Engineer: The target is a bacterial DUF4258 domain-containing protein. Its site comprises a helix, the neighbouring strands and nearby loops, and the binder is an antibody Fv.

Target sequence: MKLIYRKHAIIRMFERGIRDEDIRWVLSSGEIISDYPNDSPYPSRLILGWVDKNPIHVLTAQAEDDQMIVITAYRPDSKLWESDFKRKRP

Starting design: VH: QVQLVQSGAEVKKPGASVKVSCKAFGYTDKFDLIHWVRQAPGQGLEWVGWIGFKRDITRYAQKFQGRVTMTRDTSISTAYMELSRLRSDDTAVYYCARNGLDYPNILGSWGQGTMVTVSS VL: DIQMTQSPSSVSASVGDRVTIACQASQYINNRLNWYQQRPGKAPQLLIYATSNLQSGVPSRFSGSGSGTDFTLTINSLQPEDFATYYCQQKHNGAVTFGGGTKLEIK

Structure prediction before any mutation:
Amino acid sequence: MKLIYRKHAIIRMFERGIRDEDIRWVLSSGEIISDYPNDSPYPSRLILGWVDKNPIHVLTAQAEDDQMIVITAYRPDSKLWESDFKRKRP
Amino acid sequence: QVQLVQSGAEVKKPGASVKVSCKAFGYTDKFDLIHWVRQAPGQGLEWVGWIGFKRDITRYAQKFQGRVTMTRDTSISTAYMELSRLRSDDTAVYYCARNGLDYPNILGSWGQGTMVTVSS
Amino acid sequence: DIQMTQSPSSVSASVGDRVTIACQASQYINNRLNWYQQRPGKAPQLLIYATSNLQSGVPSRFSGSGSGTDFTLTINSLQPEDFATYYCQQKHNGAVTFGGGTKLEIK
Repeated sequence: MKLIYRKHAIIRMFERGIRDEDIRWVLSSGEIISDYPNDSPYPSRLILGWVDKNPIHVLTAQAEDDQMIVITAYRPDSKLWESDFKRKRP
Repeated sequence: QVQLVQSGAEVKKPGASVKVSCKAFGYTDKFDLIHWVRQAPGQGLEWVGWIGFKRDITRYAQKFQGRVTMTRDTSISTAYMELSRLRSDDTAVYYCARNGLDYPNILGSWGQGTMVTVSS
Repeated sequence: DIQMTQSPSSVSASVGDRVTIACQASQYINNRLNWYQQRPGKAPQLLIYATSNLQSGVPSRFSGSGSGTDFTLTINSLQPEDFATYYCQQKHNGAVTFGGGTKLEIK
């Protein structure tokens, strides 16, 4: 499996201090919290993981030829997300 | 393709410990998780826990907390499960299984299993 | 922890039959439900992931459906090699749970 980072994801990761190894940890140890089956060109999904007790969200899509696209990654804001970081606040 | 090869069968007495190994061959990511799943004769699958290769993080099923220790040696791509204070109902085939990055909930590759027999 | 209830515990069927196996989660798990096949004396093998996606090499006679808490595995036109035990599985907050299994026997 090959990770392909979108330019926007790289910029966000740099801005937020999120490393490639953090993404890889979230992808294996995390939990899918949302599905976006209508996303184009590929369905995407939001994965929640934890690095040193800090939540990270990674938006990914499975592409062809055993490739996984990292669309964006960020540190979820506790003002926007419930305390488990799985559901947005109203 | 990833292949997982486990250590051979073990016969133990009650009260002893057993350490089972699981070596990965082929492409693996350092951030893969290795799960351990056991199956008593004629019974279903029972999850024991997992360990991450790169990060020193484990998760154990509540039932095994305090009796199981999972370790790894990244230099030889090998994971270990040690179960202590064995009793007869620990008799089972112990499987290792790989959880890669492609989907966080999948046990996609399984070892051949290690029979552990606990008898007096 | 999430309990997985699998039914029936066994089913007897003939080659060519259609079989449906059910799995129910004690809590909402969206589509995060996987199916494994275990032939006698062998390790389990991934069959279906995320409810309905067939693993590479799995015949199209296998299908999965459901969402939330209720899931099914369907095998159309059973073949001799399909007589095995089937397990559902989920992962929640890092903990894995399997269903109790469904043994599919030749009639």

Analyst: All the structures and outcomes we discuss are computed, and none is measured. Numbering runs sequentially along each chain, without an antibody scheme. Binder residues carry VH or VL, and the rest belong to the target.

Engineer: Does VH D102F do anything to binding at all?

Analyst: Yes, it is predicted to strengthen it. In CDR-H3, VH Asp102 only grazes Met1, Arg45, Gln62 and Met68. The phenylalanine rests against Met1, Gln62, Asp66 and Met68, and its backbone hydrogen bonds to Arg45. A nonpolar ring probably suits the methionines better than a carboxylate, which is costly to take out of water. This mutant becomes the running best.

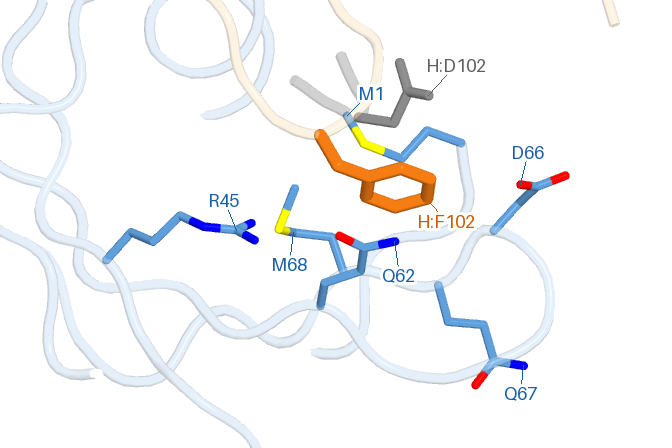
VH D102F, with the old side chain gray, the new one orange, and target residues including Met1, Arg45 and Met68 blue. These views use one predicted model apiece and draw its polar contacts as dashes; a bond that most other predictions lack is treated as absent in the text.

Engineer: Does VH L101D compromise binding relative to the running best?

Analyst: No, it's a large predicted improvement. VH Leu101, also in CDR-H3, brushes Met1 and Met68, whereas the aspartate sits against Met1. Next door, VH Phe102 gives up Gln62 and its bond to Arg45 but reaches Leu3 and Leu27. The benefit may therefore be partly indirect, with the loop seating that ring in more hydrophobic surroundings. The mutation is carried forward.

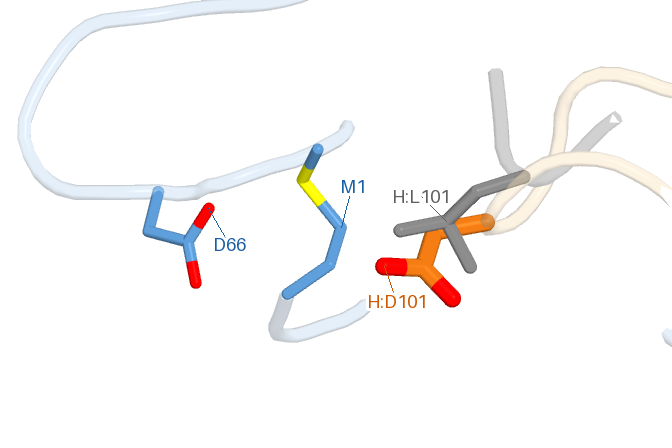
VH L101D beside target Met1 and Asp66.

Engineer: Does VL H92R give the target a stronger partner than the running best?

Analyst: No, a much weaker one in the prediction. VL His92, in CDR-L3, makes only glancing contact with Glu31 and Lys86. The arginine puts a positive charge near Lys86, and VH Asn105 loses its hydrogen bond to the Ile32 backbone. Repulsion in this particular arrangement is a plausible cause. The running best stands.

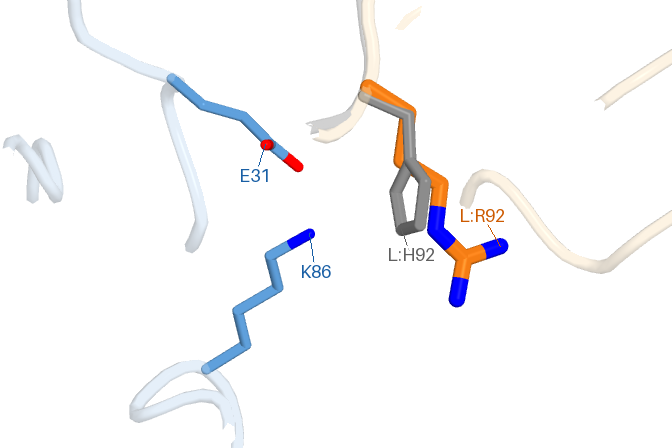
VL H92R with target Glu31 and Lys86.

Engineer: Is the combination of VH F102D, VH P104V and VL R32F an upgrade?

Analyst: No, a large predicted downgrade, and it is dropped. Beforehand, VH Phe102 lies against Met1, Leu3, Leu27 and Met68, while VH Pro104 covers a patch including Leu27, Gly30 and Ile32. VL Arg32, in CDR-L1, hydrogen bonds to the Ile32 backbone. The mutant cannot be placed reliably on the target, so there are no new contacts to interpret, and no single mutation can take the blame.

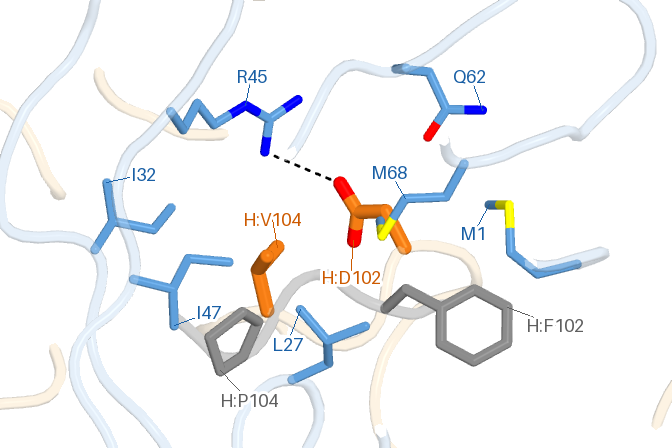
VH P104V and VH F102D with target residues including Met1, Leu27, Ile32 and Met68.

Engineer: Do VH K54Y, VH Y103N and VL H92R together do anything to binding?

Analyst: Yes, they strengthen it in the model. In CDR-H2, VH Lys54 forms a salt bridge with Glu21, while the tyrosine lies against Glu21 and Trp25 and hydrogen bonds to Asp22. VH Asn103 just skims Leu27, giving up the old tyrosine's backbone bond there and its packing against Ile32 and Arg45. VL Arg92 grazes Glu31, this time without crowding Lys86.

Elsewhere, VH Asp32 gains a hydrogen bond to Ser28, and salt bridges form from VH Arg55 to Asp52 and from VL Arg32 to Asp35. A ring with a hydroxyl seems well suited to this partly aromatic, partly acidic helix, but the credit belongs to the set. All three mutations join the running best.

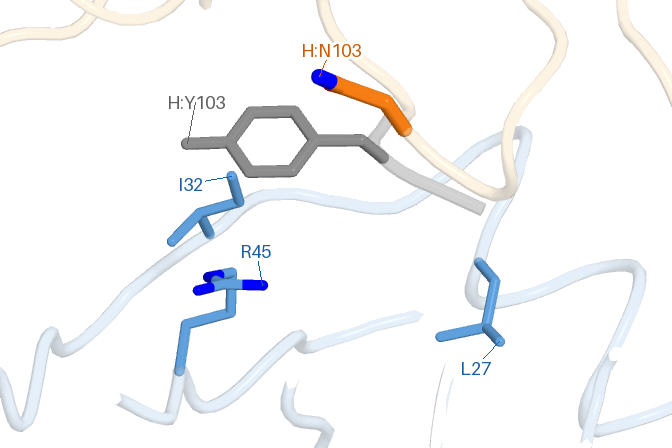
VH Y103N with target Leu27, Ile32 and Arg45.

Engineer: Does VH D32T compromise binding relative to that design?

Analyst: Yes, it is expected to. VH Asp32, in CDR-H1, hydrogen bonds to Ser28, which the threonine hardly reaches. Other bonds appear, from VH Asn99 and VH Asp101 to the target backbone, but they apparently don't make up for a carboxylate paired with the serine. The aspartate stays.

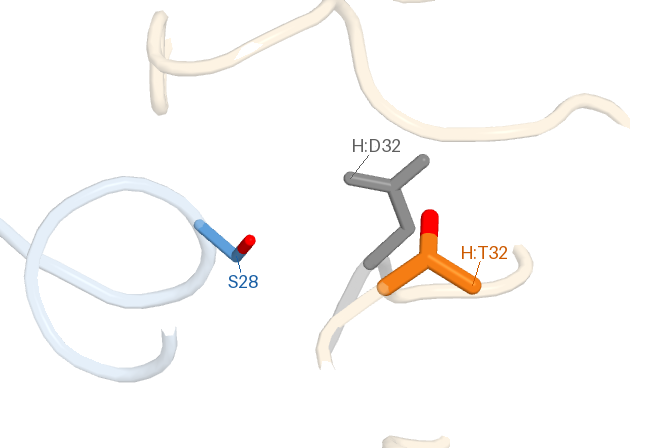
VH D32T next to target Ser28.

Engineer: Would VH N99Q give the target a stronger partner?

Analyst: No, a far weaker one, as modelled. VH Asn99, at the base of CDR-H3, nestles against Ser28. Glutamine hydrogen bonds to that residue's backbone, but VH Asp32 loses its bond to Ser28, VH Leu33 leaves Ser29 and VH Pro104 leaves Leu27. The extra methylene may disturb a close fit around the end of the helix. Asparagine is kept.

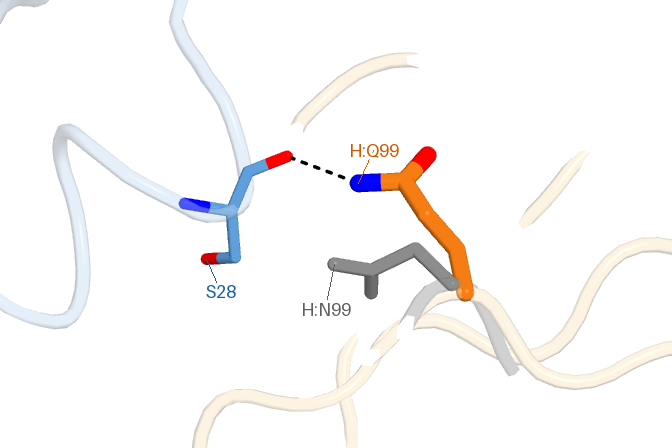
VH N99Q with target Ser28.

Engineer: Is VH R55V an upgrade?

Analyst: No, the prediction is a steep downgrade. VH Arg55, in CDR-H2, lies along Trp25 and pairs with Asp52. In the mutant the binder shifts, the valine meets Lys7, Ile10 and Ile11, and VH Phe102 comes away from Met1 and Lys2. Arginine's long stem and charged tip probably help hold the orientation, and it remains.

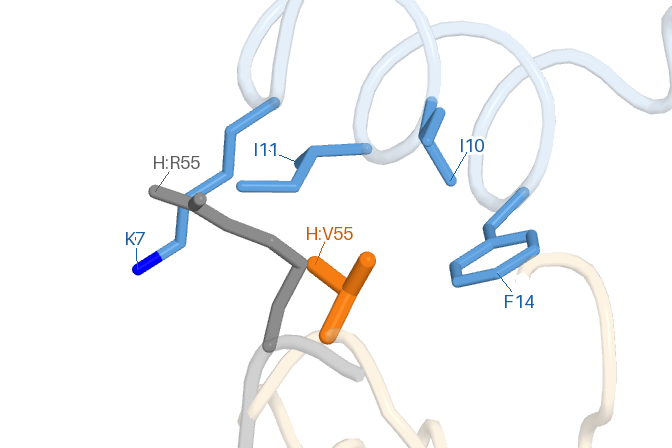
VH R55V with target Lys7, Ile10, Ile11 and Phe14, the old binder overlaid on the new pose.

Engineer: Does VH D101S change binding at all?

Analyst: Yes, it weakens predicted binding. VH Asp101 sits against Met1, while serine scarcely meets it, and the bond from VH Asp32 to Ser28 disappears. Since leucine also fares worse here, aspartate's particular shape or charge seems to matter, though the contacts don't say which. The running best is unchanged.

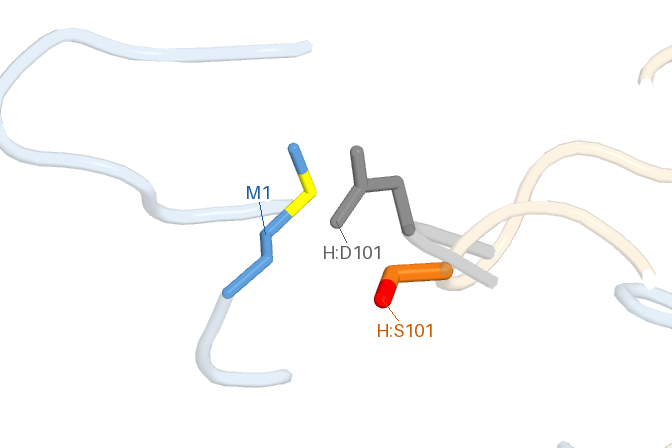
VH D101S beside target Met1.

Engineer: Does VH F102M compromise binding?

Analyst: Yes, severely, according to the prediction. Methionine keeps Met1, Leu3 and Leu27 but misses Lys2 and Met68, and VH Asp32 again lets go of Ser28. Being hydrophobic is apparently not enough: a broad, rigid ring may fill this patch better than a flexible chain. Phenylalanine stays.

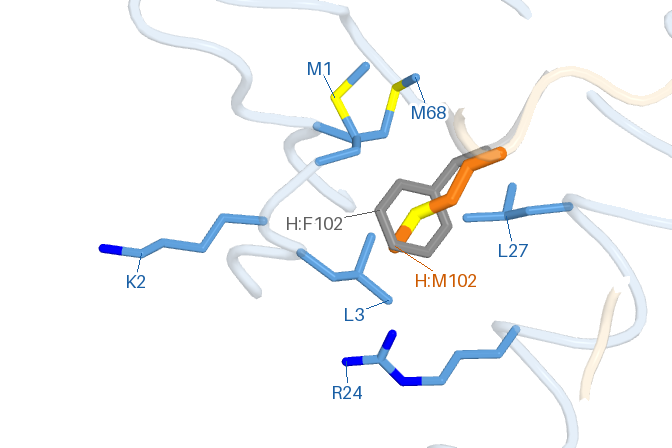
VH F102M among target residues including Met1, Lys2, Leu3, Leu27 and Met68.

Engineer: Does the target get a stronger partner with VH N103Y?

Analyst: No, the model gives it a weaker one. Where VH Asn103 only brushes Leu27, tyrosine restores the backbone-to-backbone hydrogen bond there and the packing against Ile32 and Arg45. Those added contacts don't explain the result. The reversal does isolate this position, showing that asparagine is favored in the running best, so it is retained.

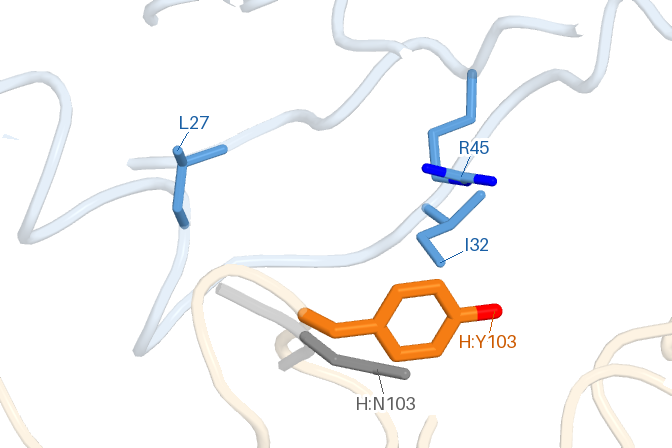
VH N103Y with target Leu27, Ile32 and Arg45.

Engineer: Is VH D29S an upgrade?

Analyst: No, a computed downgrade. VH Asp29, in CDR-H1, forms a salt bridge with Arg24, whereas serine has no lasting contact with the target. VH Asp32 also loses its bond to Ser28, and VH Ile57 slips off Trp25. The charge pair probably helps tether this loop to the helix, and the aspartate is kept.

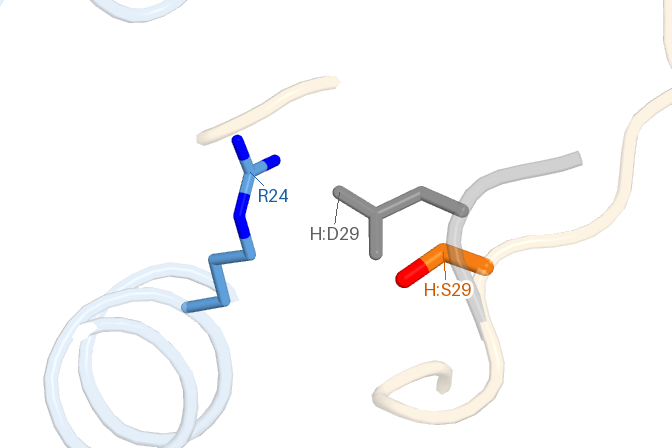
VH D29S near target Arg24.

Engineer: Do VH L33I, VL R92V and VL N93D together do anything to binding?

Analyst: Not really, they are predicted to be neutral. In CDR-H1, VH Ile33 keeps the leucine's contact with Trp25 and Ser29 but loses Ser28. VL Val92 grazes Glu31, as the arginine does. VL Asp93 keeps the backbone bond to Glu31 and turns the asparagine's hydrogen bond with Lys86 into a salt bridge, while bringing its negative charge close to Glu31. Gains and losses may cancel, or each may be small. None of these is carried forward.

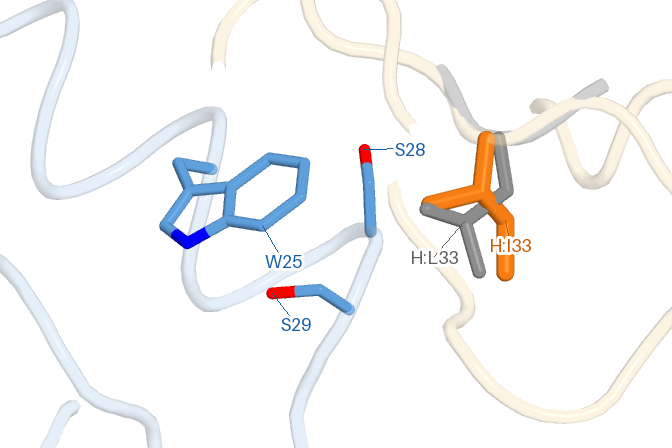
VH L33I with target Trp25, Ser28 and Ser29.

Engineer: Does VH G52L compromise binding relative to the running best?

Analyst: Yes, predicted binding suffers greatly. VH Gly52, in CDR-H2, lies just within reach of Trp25, and with leucine no dependable arrangement of the complex emerges. There may be no room for a bulky side chain, or the loop may need glycine's backbone freedom. Glycine stays.

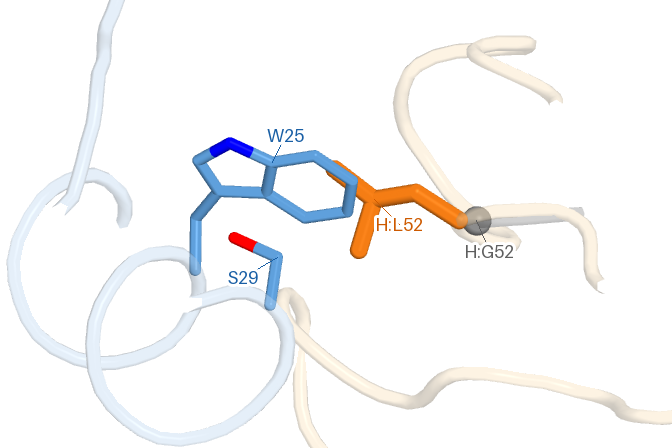
VH G52L with target Trp25 and Ser29, the mutant overlaid on the earlier design's pose.

Engineer: Do VH I57E, VH F102G and VH N103D give the target a stronger partner?

Analyst: No, a much weaker one is predicted. VH Glu57, in CDR-H2, leans on Trp25 as the isoleucine does, and VH Asp103 trades a faint touch on Leu27 for a salt bridge with Arg45. VH Gly102 makes a backbone bond to Arg45, but all the ring's packing is gone. That loss is a likely contributor, given the other mutants at this position, although the combination doesn't isolate it. The set is discarded.

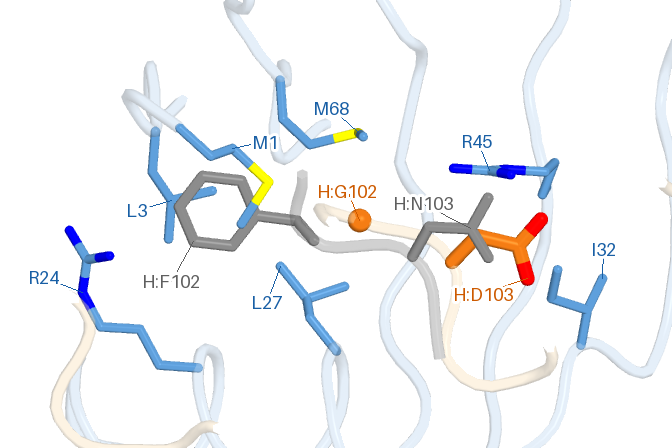
VH F102G and VH N103D with target residues including Met1, Leu3, Leu27, Arg45 and Met68.

Engineer: Which design ranks highest overall?

Analyst: The one carrying VH K54Y, VH L101D, VH D102F, VH Y103N and VL H92R. Its predicted binding is far better than the starting design's, and its interface is modelled with confidence.

Final design: VH: QVQLVQSGAEVKKPGASVKVSCKAFGYTDKFDLIHWVRQAPGQGLEWVGWIGFYRDITRYAQKFQGRVTMTRDTSISTAYMELSRLRSDDTAVYYCARNGDFNPNILGSWGQGTMVTVSS VL: DIQMTQSPSSVSASVGDRVTIACQASQYINNRLNWYQQRPGKAPQLLIYATSNLQSGVPSRFSGSGSGTDFTLTINSLQPEDFATYYCQQKRNGAVTFGGGTKLEIK

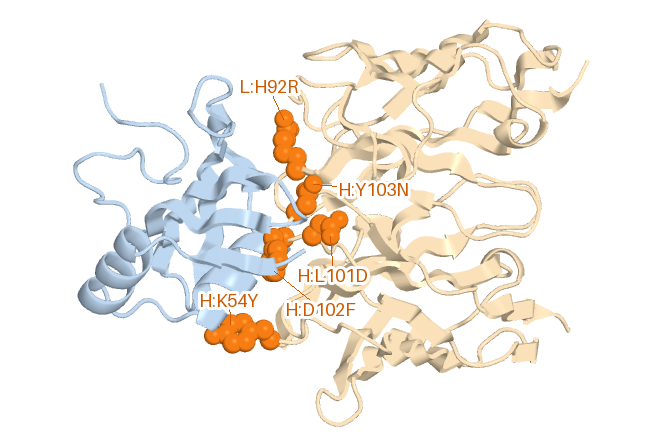
The whole final complex, with the target pale blue, the binder pale orange and the side chains that differ from the start as orange spheres.

Engineer: What does this target want from a binder?

Analyst: The predictions favor an aromatic ring, VH Phe102, on the hydrophobic patch of Met1, Leu3, Leu27 and Met68, flanked by the short polar VH Asp101 and VH Asn103. Along the helix, they favor carboxylates from VH Asp29 for Arg24 and VH Asp32 for Ser28, with a compact VH Asn99 nearby. Around Trp25, they favor tiny VH Gly52 and long, positive VH Arg55, which also reaches Asp52. VH Tyr54, VH Pro104 and VL Arg32 add packing or polar contacts, though their individual worth is unresolved.

They disfavor removing the ring at VH 102, adding bulk at VH 52 or VH 99, and stripping the charges from VH 29, VH 32 or VH 55. A positive charge close to Lys86 also looks risky. An extra contact alone is a poor guide, since several mutants gain one and still rank lower.